# Designing an antibody against a HigB family toxin

The target is a type II toxin-antitoxin system HigB family toxin from Hymenobacter.

Target sequence: MVIIKLQPLRDFIAAYPDARASLSQWITTVEQADWGTPNELKSVYPNASLVANDRVVFNISGNRYRLVVLIIYRVRTVFIRFIGPHSAYDQLDVATV

Starting Fv, with the heavy (HC) and light (LC) chains each numbered sequentially: VH: QVQLVQSGAEVKKPGSSVKVSCKASGGTSPLRTASWVRQAPGQGLEWMGWILAVTEYPNYAQKFQGRVIITADESSNTAYMELNSLKSEDTAVYYCAKDVSFLVKIGGKVRIESDPIWGQGTMVTVSS VL: DIVLTQTPLSLPVSLGDQASISCRSSQSLLNPNGNTYLHWYLQKPGQSPKLLIYKVSNRASGVPDRFSGSGSGTDFTLKISRVEAEDLGVYFCSQSYSFSAKTFGAGTKLELK

This is the structural model for those sequences.
């Protein structure tokens, strides 16, 4: 998969250094992946939440952080929509971010 | 067009350290990953580790854990490998390599494929 | 760590011969995503290694069709249908199944008899 604009993840790691290992592993896994369908993603990340409007929510560093992406499977592209602590995520409309 | 240019050859004494640089040039894309591989004279390839430059997160081969430090500076498009407590067995050519992103045709879909790029190699000689 | 065992370690040939090189992995390289992360490199004398075949059977850019890769799971083969002088060198298999612990085979030297 191709991840569009990694800078938000770099900025998040600067603010939350304990996310570095988890986000690095996530970036590596996603860039090596060839997901054509949501089911293929779920085979690797069974705890990821599939949400409306092709959003996917990942747990990062256990339950501490949420990562929301938009995935266009036909072109193997992933857009970062939100990264933040669990409390900030709870205020979010995931389907529209 | 992208090239990985490594620092020059070094002669080191046992017990010292060496730091090899690897700069990506000739392209518009930043260095995303850098792998380090060594080859002793007349021997095979030995993977040492790699780094994800955007997060500055390294992964080390178990053999080198505790002796190798891999870093990256995204602003200068440069990766570094430092090997500590050098021994004569560490005499080798040290290569940096950019990891591949594969684009392959699957059921009529086309994805961008890029070949891996290797640096020219840096000879490190460890002798008393 | 994933051990890759290459056979033979030396393969003397005449030009025009067919050549075959084996790589065996200590564990399956088949990912749940359906990809198998086994690659082949060629290192010509005095040069850096170059990618030849990726994910078992896919030829890298500019690699002639006389090179083919096959295999699955733990057993893989590189074939050269007609060896040319430019094919001489050392062939390495490599695995990237484990992103934190990539490894190489010991190499197979393709050389003239």
């Amino acid at each position: 998969m191709v991840i569009i604009k990694l800078q938000p993840l770099r900025d998040f790691i600067a603010a939350y250094p304990d996310a570095r290992a988890s986000l690095s592993q996530w970036i590596t896994t996603v860039e090596q992946a060839d997901w054509g369908t949501p089911n293929e993603l779920k085979s690797v990340y069974p705890n990821a939440s599939l949400v409306a409007n092709d959003r996917v929510v990942f747990n990062i560093s256990g339950n501490r952080y949420r990562l929301v992406v938009l995935i266009i499977y036909r072109v193997r592209t992933v857009f970062i929509r939100f990264i933040g602590p669990h409390s900030a995520y709870d205020q979010l409309d995931v389907a529209t971010v | 067009q992208v090239q990985l240019v490594q620092s020059g050859a070094e002669v080191k004494k046992p017990g010292s350290s060496v730091k090899v640089s690897c700069k990506a040039s000739g392209g518009t894309s930043p260095l995303r990953t850098a792998s380090w591989v060594r080859q002793a004279p007349g021997q095979g390839l030995e993977w040492m580790g790699w780094i994800l430059a955007v997060t500055e997160y390294p992964n080390y081969a178990q053999k080198f854990q505790g002796r190798v430090i891999i870093t990256a500076d995204e602003s200068s498009n440069t990766a570094y490998m430092e090997l500590n407590s050098l021994k004569s067995e560490d005499t080798a050519v040290y290569y940096c390599a950019k990891d591949v992103s594969f684009l392959v045709k699957i059921g009529g879909k086309v994805r961008i494929e890029s070949d891996p790029i290797w640096g020219q190699g840096t000879m490190v000689t460890v002798s008393s | 760590d994933i051990v890759l065992t290459q056979t033979p370690l030396s393969l003397p040939v005449s030009l025009g011969d067919q050549a075959s090189i084996s790589c065996r992995s200590s564990q399956s390289l088949l990912n749940p995503n359906g990809n198998t992360y086994l690659h082949w490199y060629l290192q010509k004398p005095g040069q850096s290694p170059k990618l030849l075949i990726y994910k078992v059977s896919n030829r890298a850019s500019g690699v002639p069709d006389r090179f083919s890769g096959s295999g699955s799971g733990t057993d893989f083969t590189l074939k050269i249908s007609r060896v040319e002088a430019e094919d001489l060198g050392v062939y390495f298999c490599s695995q990237s199944y484990s992103f934190s612990a990539k490894t190489f085979g010991a190499g197979t030297k393709l050389e003239l008899k």

Every structure and outcome here is a computed prediction, and none has been checked by experiment.

## The heavy-chain loops and CDR-L3

The first trial makes HC V54→E and HC E56→W in CDR-H2, and computed binding goes down sharply. In the starting design, HC V54 packs against target L6, while HC E56 only grazes target R20. The variant has no reliable pose to inspect. A charge beside the leucine could be costly, as could the bulky tryptophan. The starting design remains the incumbent, the best so far.

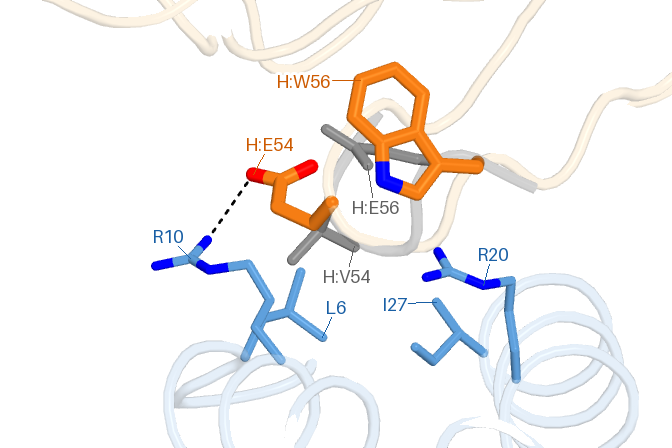
HC V54→E and HC E56→W near target L6, R10, R20 and I27, with old side chains gray, new ones orange and target residues blue. Here and below, any dashes link polar atoms that lie close in one sampled model; some don't hold up in repeat predictions, and the text doesn't count them.

Trial 2 pairs HC V110→I with HC S114→H in CDR-H3, and predicted affinity is higher. Neither position had a lasting contact before. Now the pose shifts, HC I110 forms a backbone hydrogen bond with target R76, and HC I112 settles against target M1, D34 and R76. HC H114 has no steady partner. The gain probably comes from reseating the loop, though neither mutation can be credited alone. Both are carried forward.

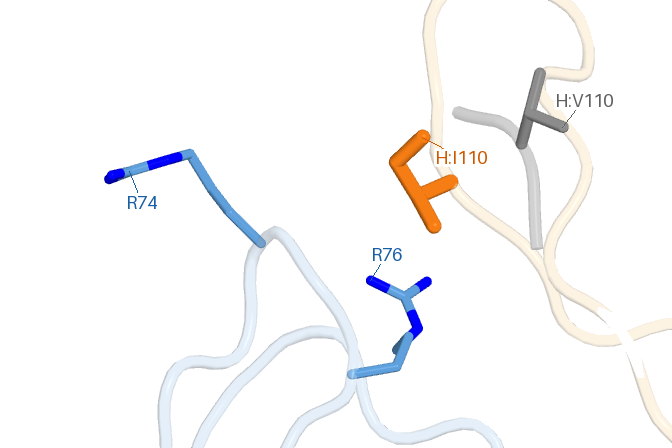
HC V110→I with target R74 and R76.

Trial 3 combines HC V54→I, HC P58→T and LC F99→W, and the design ranks far better. HC I54 keeps the valine's contact with target L6 and its backbone hydrogen bond to target R10, and adds packing on R10. HC 58 loses a faint touch on target R20. In CDR-L3, the phenylalanine lay on target T28 and Q32, whereas the tryptophan covers S24, Q25 and T28. HC I110 also gains packing on target V75. Larger nonpolar side chains plausibly bury more of these helical surfaces, and all three mutations join the incumbent.

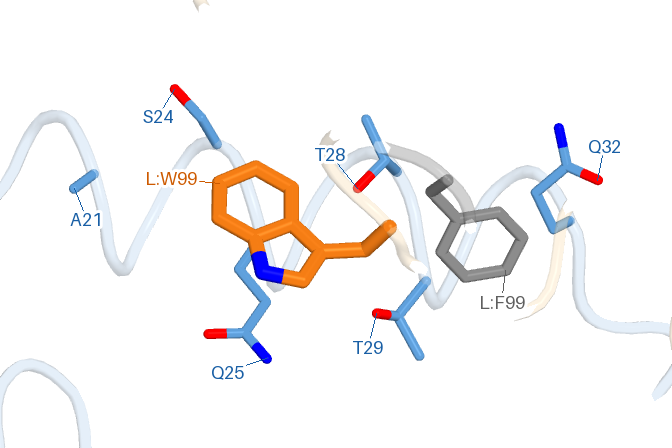
LC F99→W with target A21, S24, Q25, T28, T29 and Q32.

With HC I112→H and LC W99→Q in trial 4, predicted affinity is much lower. HC 112 gives up its packing and backbone hydrogen bond with target D34, instead touching M1 and V2 and bonding to the V2 backbone. LC Q99 trades the tryptophan's broad footprint for a hydrogen bond to target Q32. The new polar contacts seem a poor substitute for the lost packing, even though HC R111 no longer sits near the like charge of target R76. The pair is dropped.

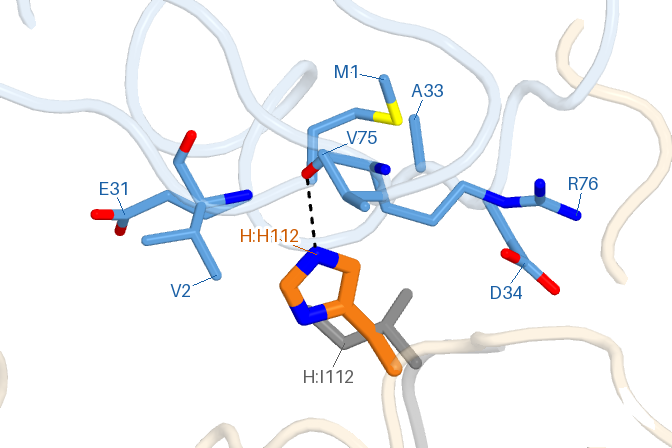
HC I112→H with target M1, V2, E31, A33, D34, V75 and R76.

Trial 5 tests HC T55→K with HC I110→V, and it ranks far worse than the incumbent. HC T55 had packed on target I13, with hydrogen bonds to S24 and, through the backbone, R20. HC I110 had held target V75 and R76. No dependable pose emerges for the variant, but a long, positive lysine near target R10 and R20 is a plausible source of trouble. Neither mutation is kept.

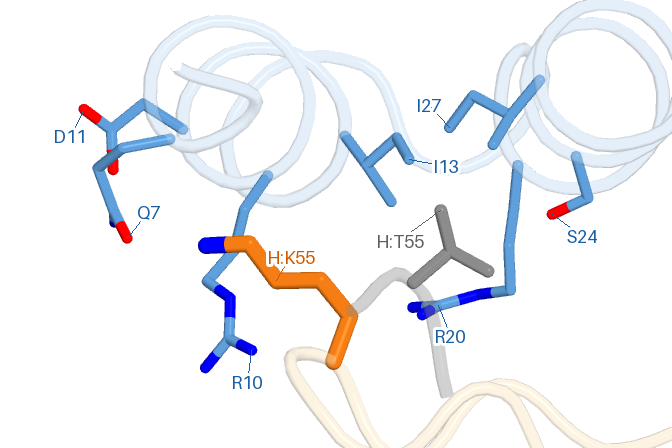
HC T55→K, laid onto the incumbent's pose, with target Q7, R10, D11, I13, R20, S24 and I27.

In trial 6, HC I54→T, HC E56→L and HC L103→I together make computed binding go down. The threonine retains the contacts with target L6 and R10, and HC 56 still just brushes target R20. The visible losses lie elsewhere: HC 103 leaves target V2, HC I112 loses its hold on target D34, and HC W50 slips off target T28. Branching closer to the backbone at HC 103 may unsettle CDR-H3, although the more polar HC 54 could also contribute. The incumbent stands.

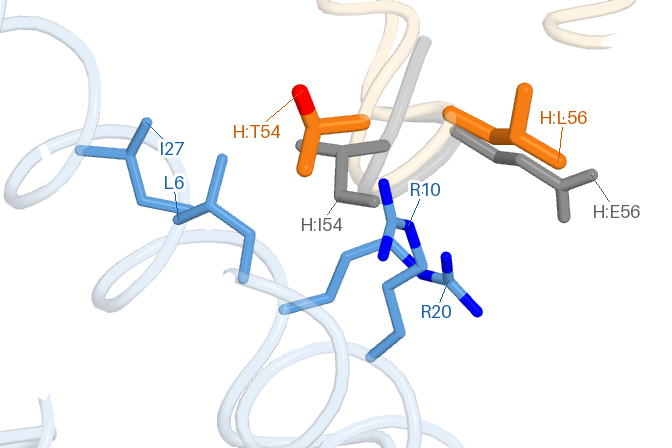
HC I54→T and HC E56→L with target L6, R10, R20 and I27.

## CDR-L1 and the central helix

Trial 7 changes only LC P32→K, and predicted affinity is about the same. The proline scarcely reached target S43, while the lysine packs on target V44 and hydrogen-bonds to its backbone. Pinning down a flexible side chain may cost about as much as these contacts return. The proline stays.

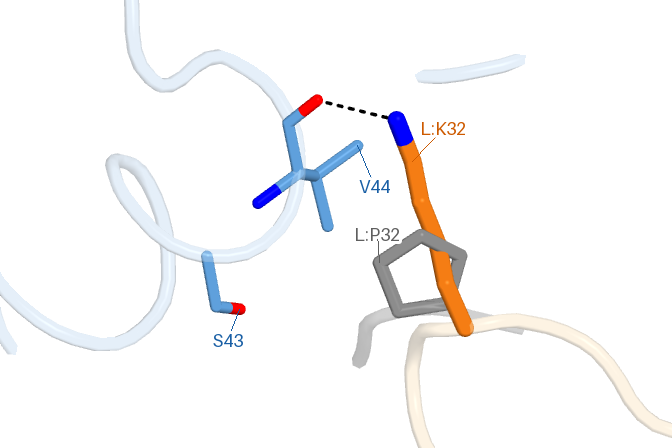
LC P32→K with target S43 and V44.

Trial 8 brings HC R32→A, HC I54→S and HC Y57→K, and computed binding goes down steeply. HC R32, in CDR-H1, had formed a salt bridge with target E31 and shared target L6 with HC I54. HC Y57 had lain across target R20, A21 and S24. The variant cannot be placed reliably, perhaps because it strips away a charge pair and much nonpolar surface at once. All three are discarded.

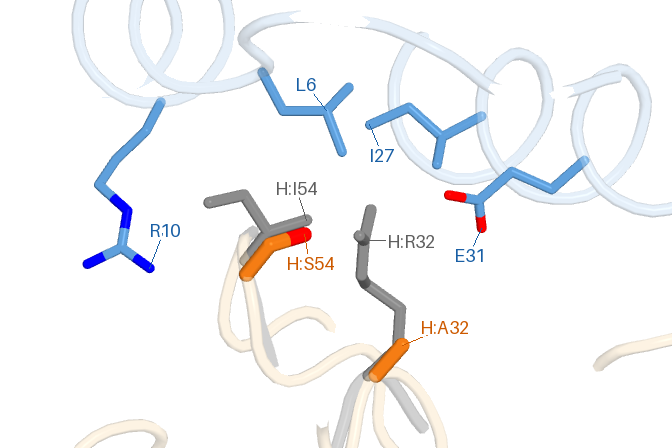
HC I54→S and HC R32→A, laid onto the incumbent's pose, with target L6, R10, I27 and E31.

LC N33→D and LC S98→R make up trial 9, which ranks worse. LC 33 packs on target V44 as either residue, and LC 98 has no stable contact before or after. Hydrogen bonds even appear from HC H114 to the backbone of target Q32 and from the LC P32 backbone to target S43. The contacts do not explain the decline, and the incumbent is unchanged.

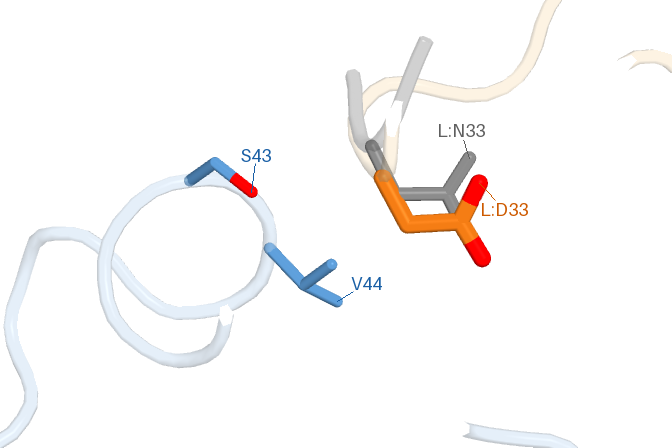
LC N33→D with target S43 and V44.

For the lone mutation of trial 10, HC Y57→E, predicted affinity is far lower. The glutamate gains a salt bridge with target R20 and still touches S24, but the tyrosine's packing on R20 and A21 is gone. LC W99 also loses target S24. This stretch of helix appears to favor a broad ring over a complementary charge, which also fits the lysine variant in trial 8. The tyrosine is retained.

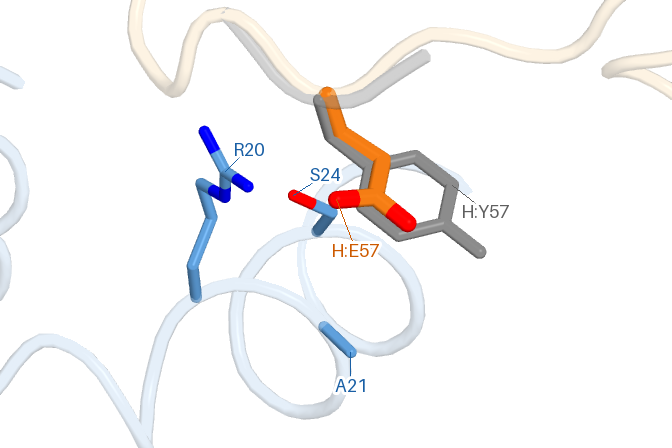
HC Y57→E with target R20, A21 and S24.

Trial 11 introduces HC R32→P, HC T55→L and LC N33→L, and computed binding goes down. The proline loses target L6 and the salt bridge with E31. HC L55 reaches a largely hydrophobic patch of target L9, R10, I13, L23, S24 and I27, but lacks both of the threonine's hydrogen bonds. LC 33 moves from target V44 to E40 and S43. The extra packing apparently cannot offset the lost polar interactions, and none of the three is adopted.

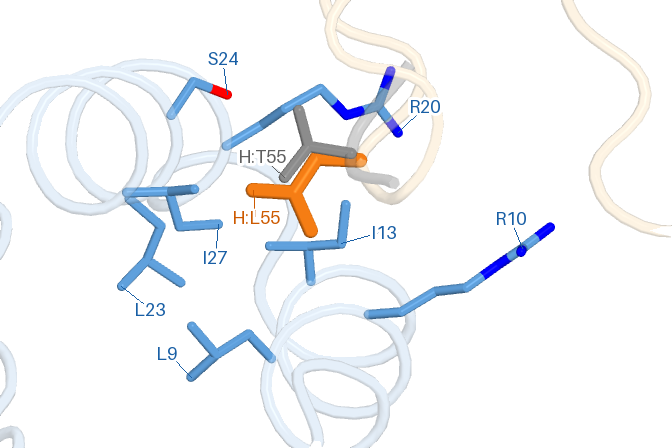
HC T55→L with target L9, R10, I13, R20, L23, S24 and I27.

In trial 12, HC T55→F with LC W99→F ranks far worse. HC F55 covers the same patch as the leucine and keeps the backbone bond to target R20, but cannot hydrogen-bond to S24. LC F99 falls back to target T28 and Q32, reversing a change from trial 3. Either could be responsible. Still, every replacement tried at HC 55 is larger than threonine and lacks its hydroxyl, suggesting that a small polar group suits the site. The incumbent holds.

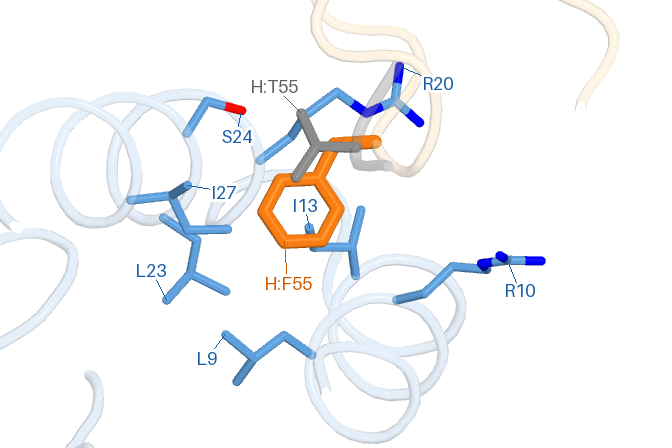
HC T55→F with target L9, R10, I13, R20, L23, S24 and I27.

## CDR-H2 and CDR-H3

Trial 13 makes the single mutation HC L52→H, and computed binding is essentially unchanged. The leucine packed on target S24, I27 and T28, while the histidine keeps only I27. HC W50 loses target T28 and HC I54 its bond to target R10, but HC T55 gains packing on target S24 and HC H114 bonds to the target Q32 backbone. These shifts may roughly cancel, and the leucine is kept.

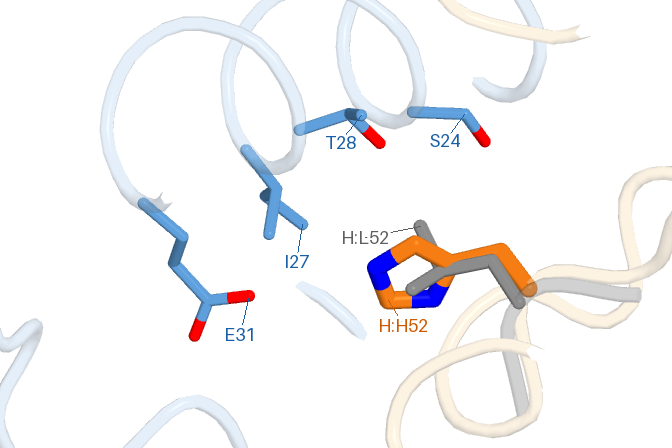
HC L52→H with target S24, I27, T28 and E31.

Trial 14 groups HC F102→K, HC I110→V and LC P32→G, and it ranks about level with the incumbent. HC 102 has no consistent contact either way, and LC 32 loses only a glancing touch on target S43. HC V110 preserves both the packing on target V75 and the backbone bond to R76. Valine's apparent adequacy here points to HC T55→K as the likelier problem in trial 5. Nothing is carried forward.

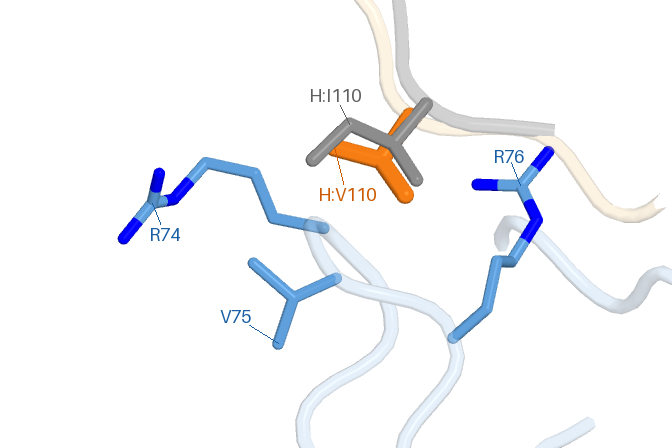
HC I110→V with target R74, V75 and R76.

With HC L52→F alone in trial 15, predicted affinity is much lower. The phenylalanine touches target S24, I27 and T28, just as the leucine did. Farther off, however, HC I110 loses target V75 and R76, and HC I112 loses its backbone bond to target D34 while picking up V2. A ring larger than histidine's may tilt the antibody enough to loosen CDR-H3. The mutation is set aside.

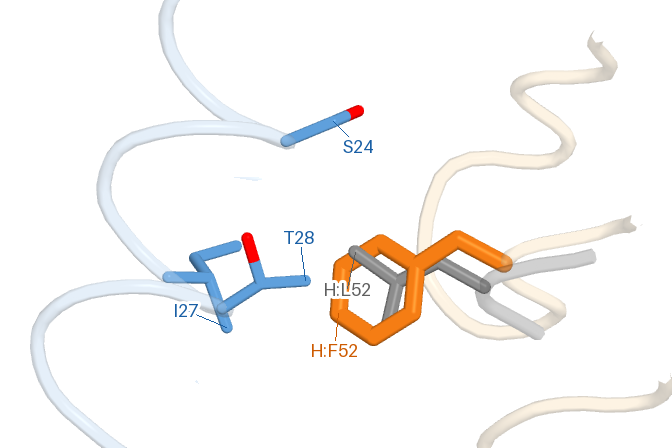
HC L52→F with target S24, I27 and T28.

Trial 16 makes HC P116→S in CDR-H3, and computed binding goes up. Neither residue holds a contact with the target. HC H114 gains a hydrogen bond to the target Q32 backbone, while HC W50 loses target T28. That bond also appeared in trials 9 and 13 without a net gain, so it is an incomplete explanation. Removing the rigid proline may let the loop settle more favorably. This variant becomes the incumbent.

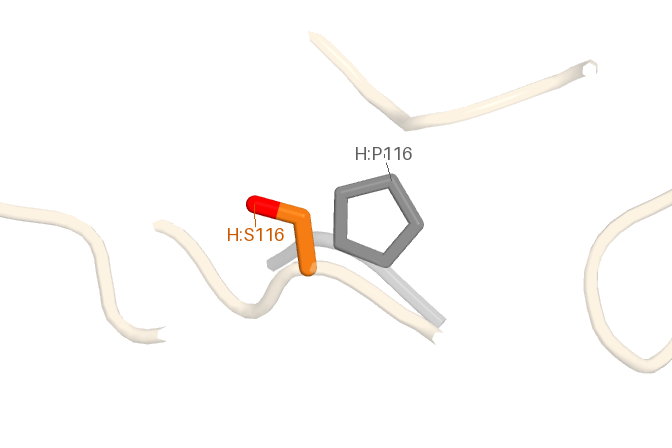
HC P116→S, with no target residue close enough to be drawn.

## The whole interface

The best design overall comes from trial 16 and ranks far better than the start, with a confidently predicted interface. It carries HC V54→I, P58→T, V110→I, S114→H and P116→S, plus LC F99→W.

Final sequence: VH: QVQLVQSGAEVKKPGSSVKVSCKASGGTSPLRTASWVRQAPGQGLEWMGWILAITEYTNYAQKFQGRVIITADESSNTAYMELNSLKSEDTAVYYCAKDVSFLVKIGGKIRIEHDSIWGQGTMVTVSS VL: DIVLTQTPLSLPVSLGDQASISCRSSQSLLNPNGNTYLHWYLQKPGQSPKLLIYKVSNRASGVPDRFSGSGSGTDFTLKISRVEAEDLGVYFCSQSYSWSAKTFGAGTKLELK

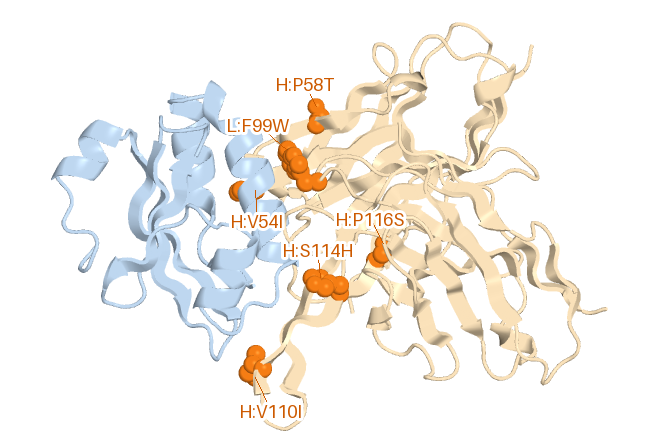
The final complex, with the target pale blue, the binder pale orange and the side chains that differ from the start as orange spheres.

The predictions favor closely fitted packing along the target helix that includes R20 to Q32: an aromatic ring at HC 57, tryptophan at LC 99, and a medium-sized residue at HC 52, where leucine or histidine serves. They also favor isoleucine at HC 54 against target L6 and R10, and a small hydrogen-bonding threonine at HC 55, although neither was varied alone. Salt bridges flank this core, from HC R32 to target E31 and from HC E74 to target R10.

In CDR-H3, the favored arrangement puts aliphatic side chains at HC 103, 110 and 112 against target M1, V2, D34, V75 and R76. Backbone hydrogen bonds to R76 and D34 secure the loop, helped by a salt bridge from HC R111 to target D34, and serine is preferred over proline at HC 116. Changes in CDR-L1 bring no predicted gain. The things to avoid are extra bulk at HC 52 or 55, charges at HC 54, 55 or 57, and trading broad packing for an isolated polar contact.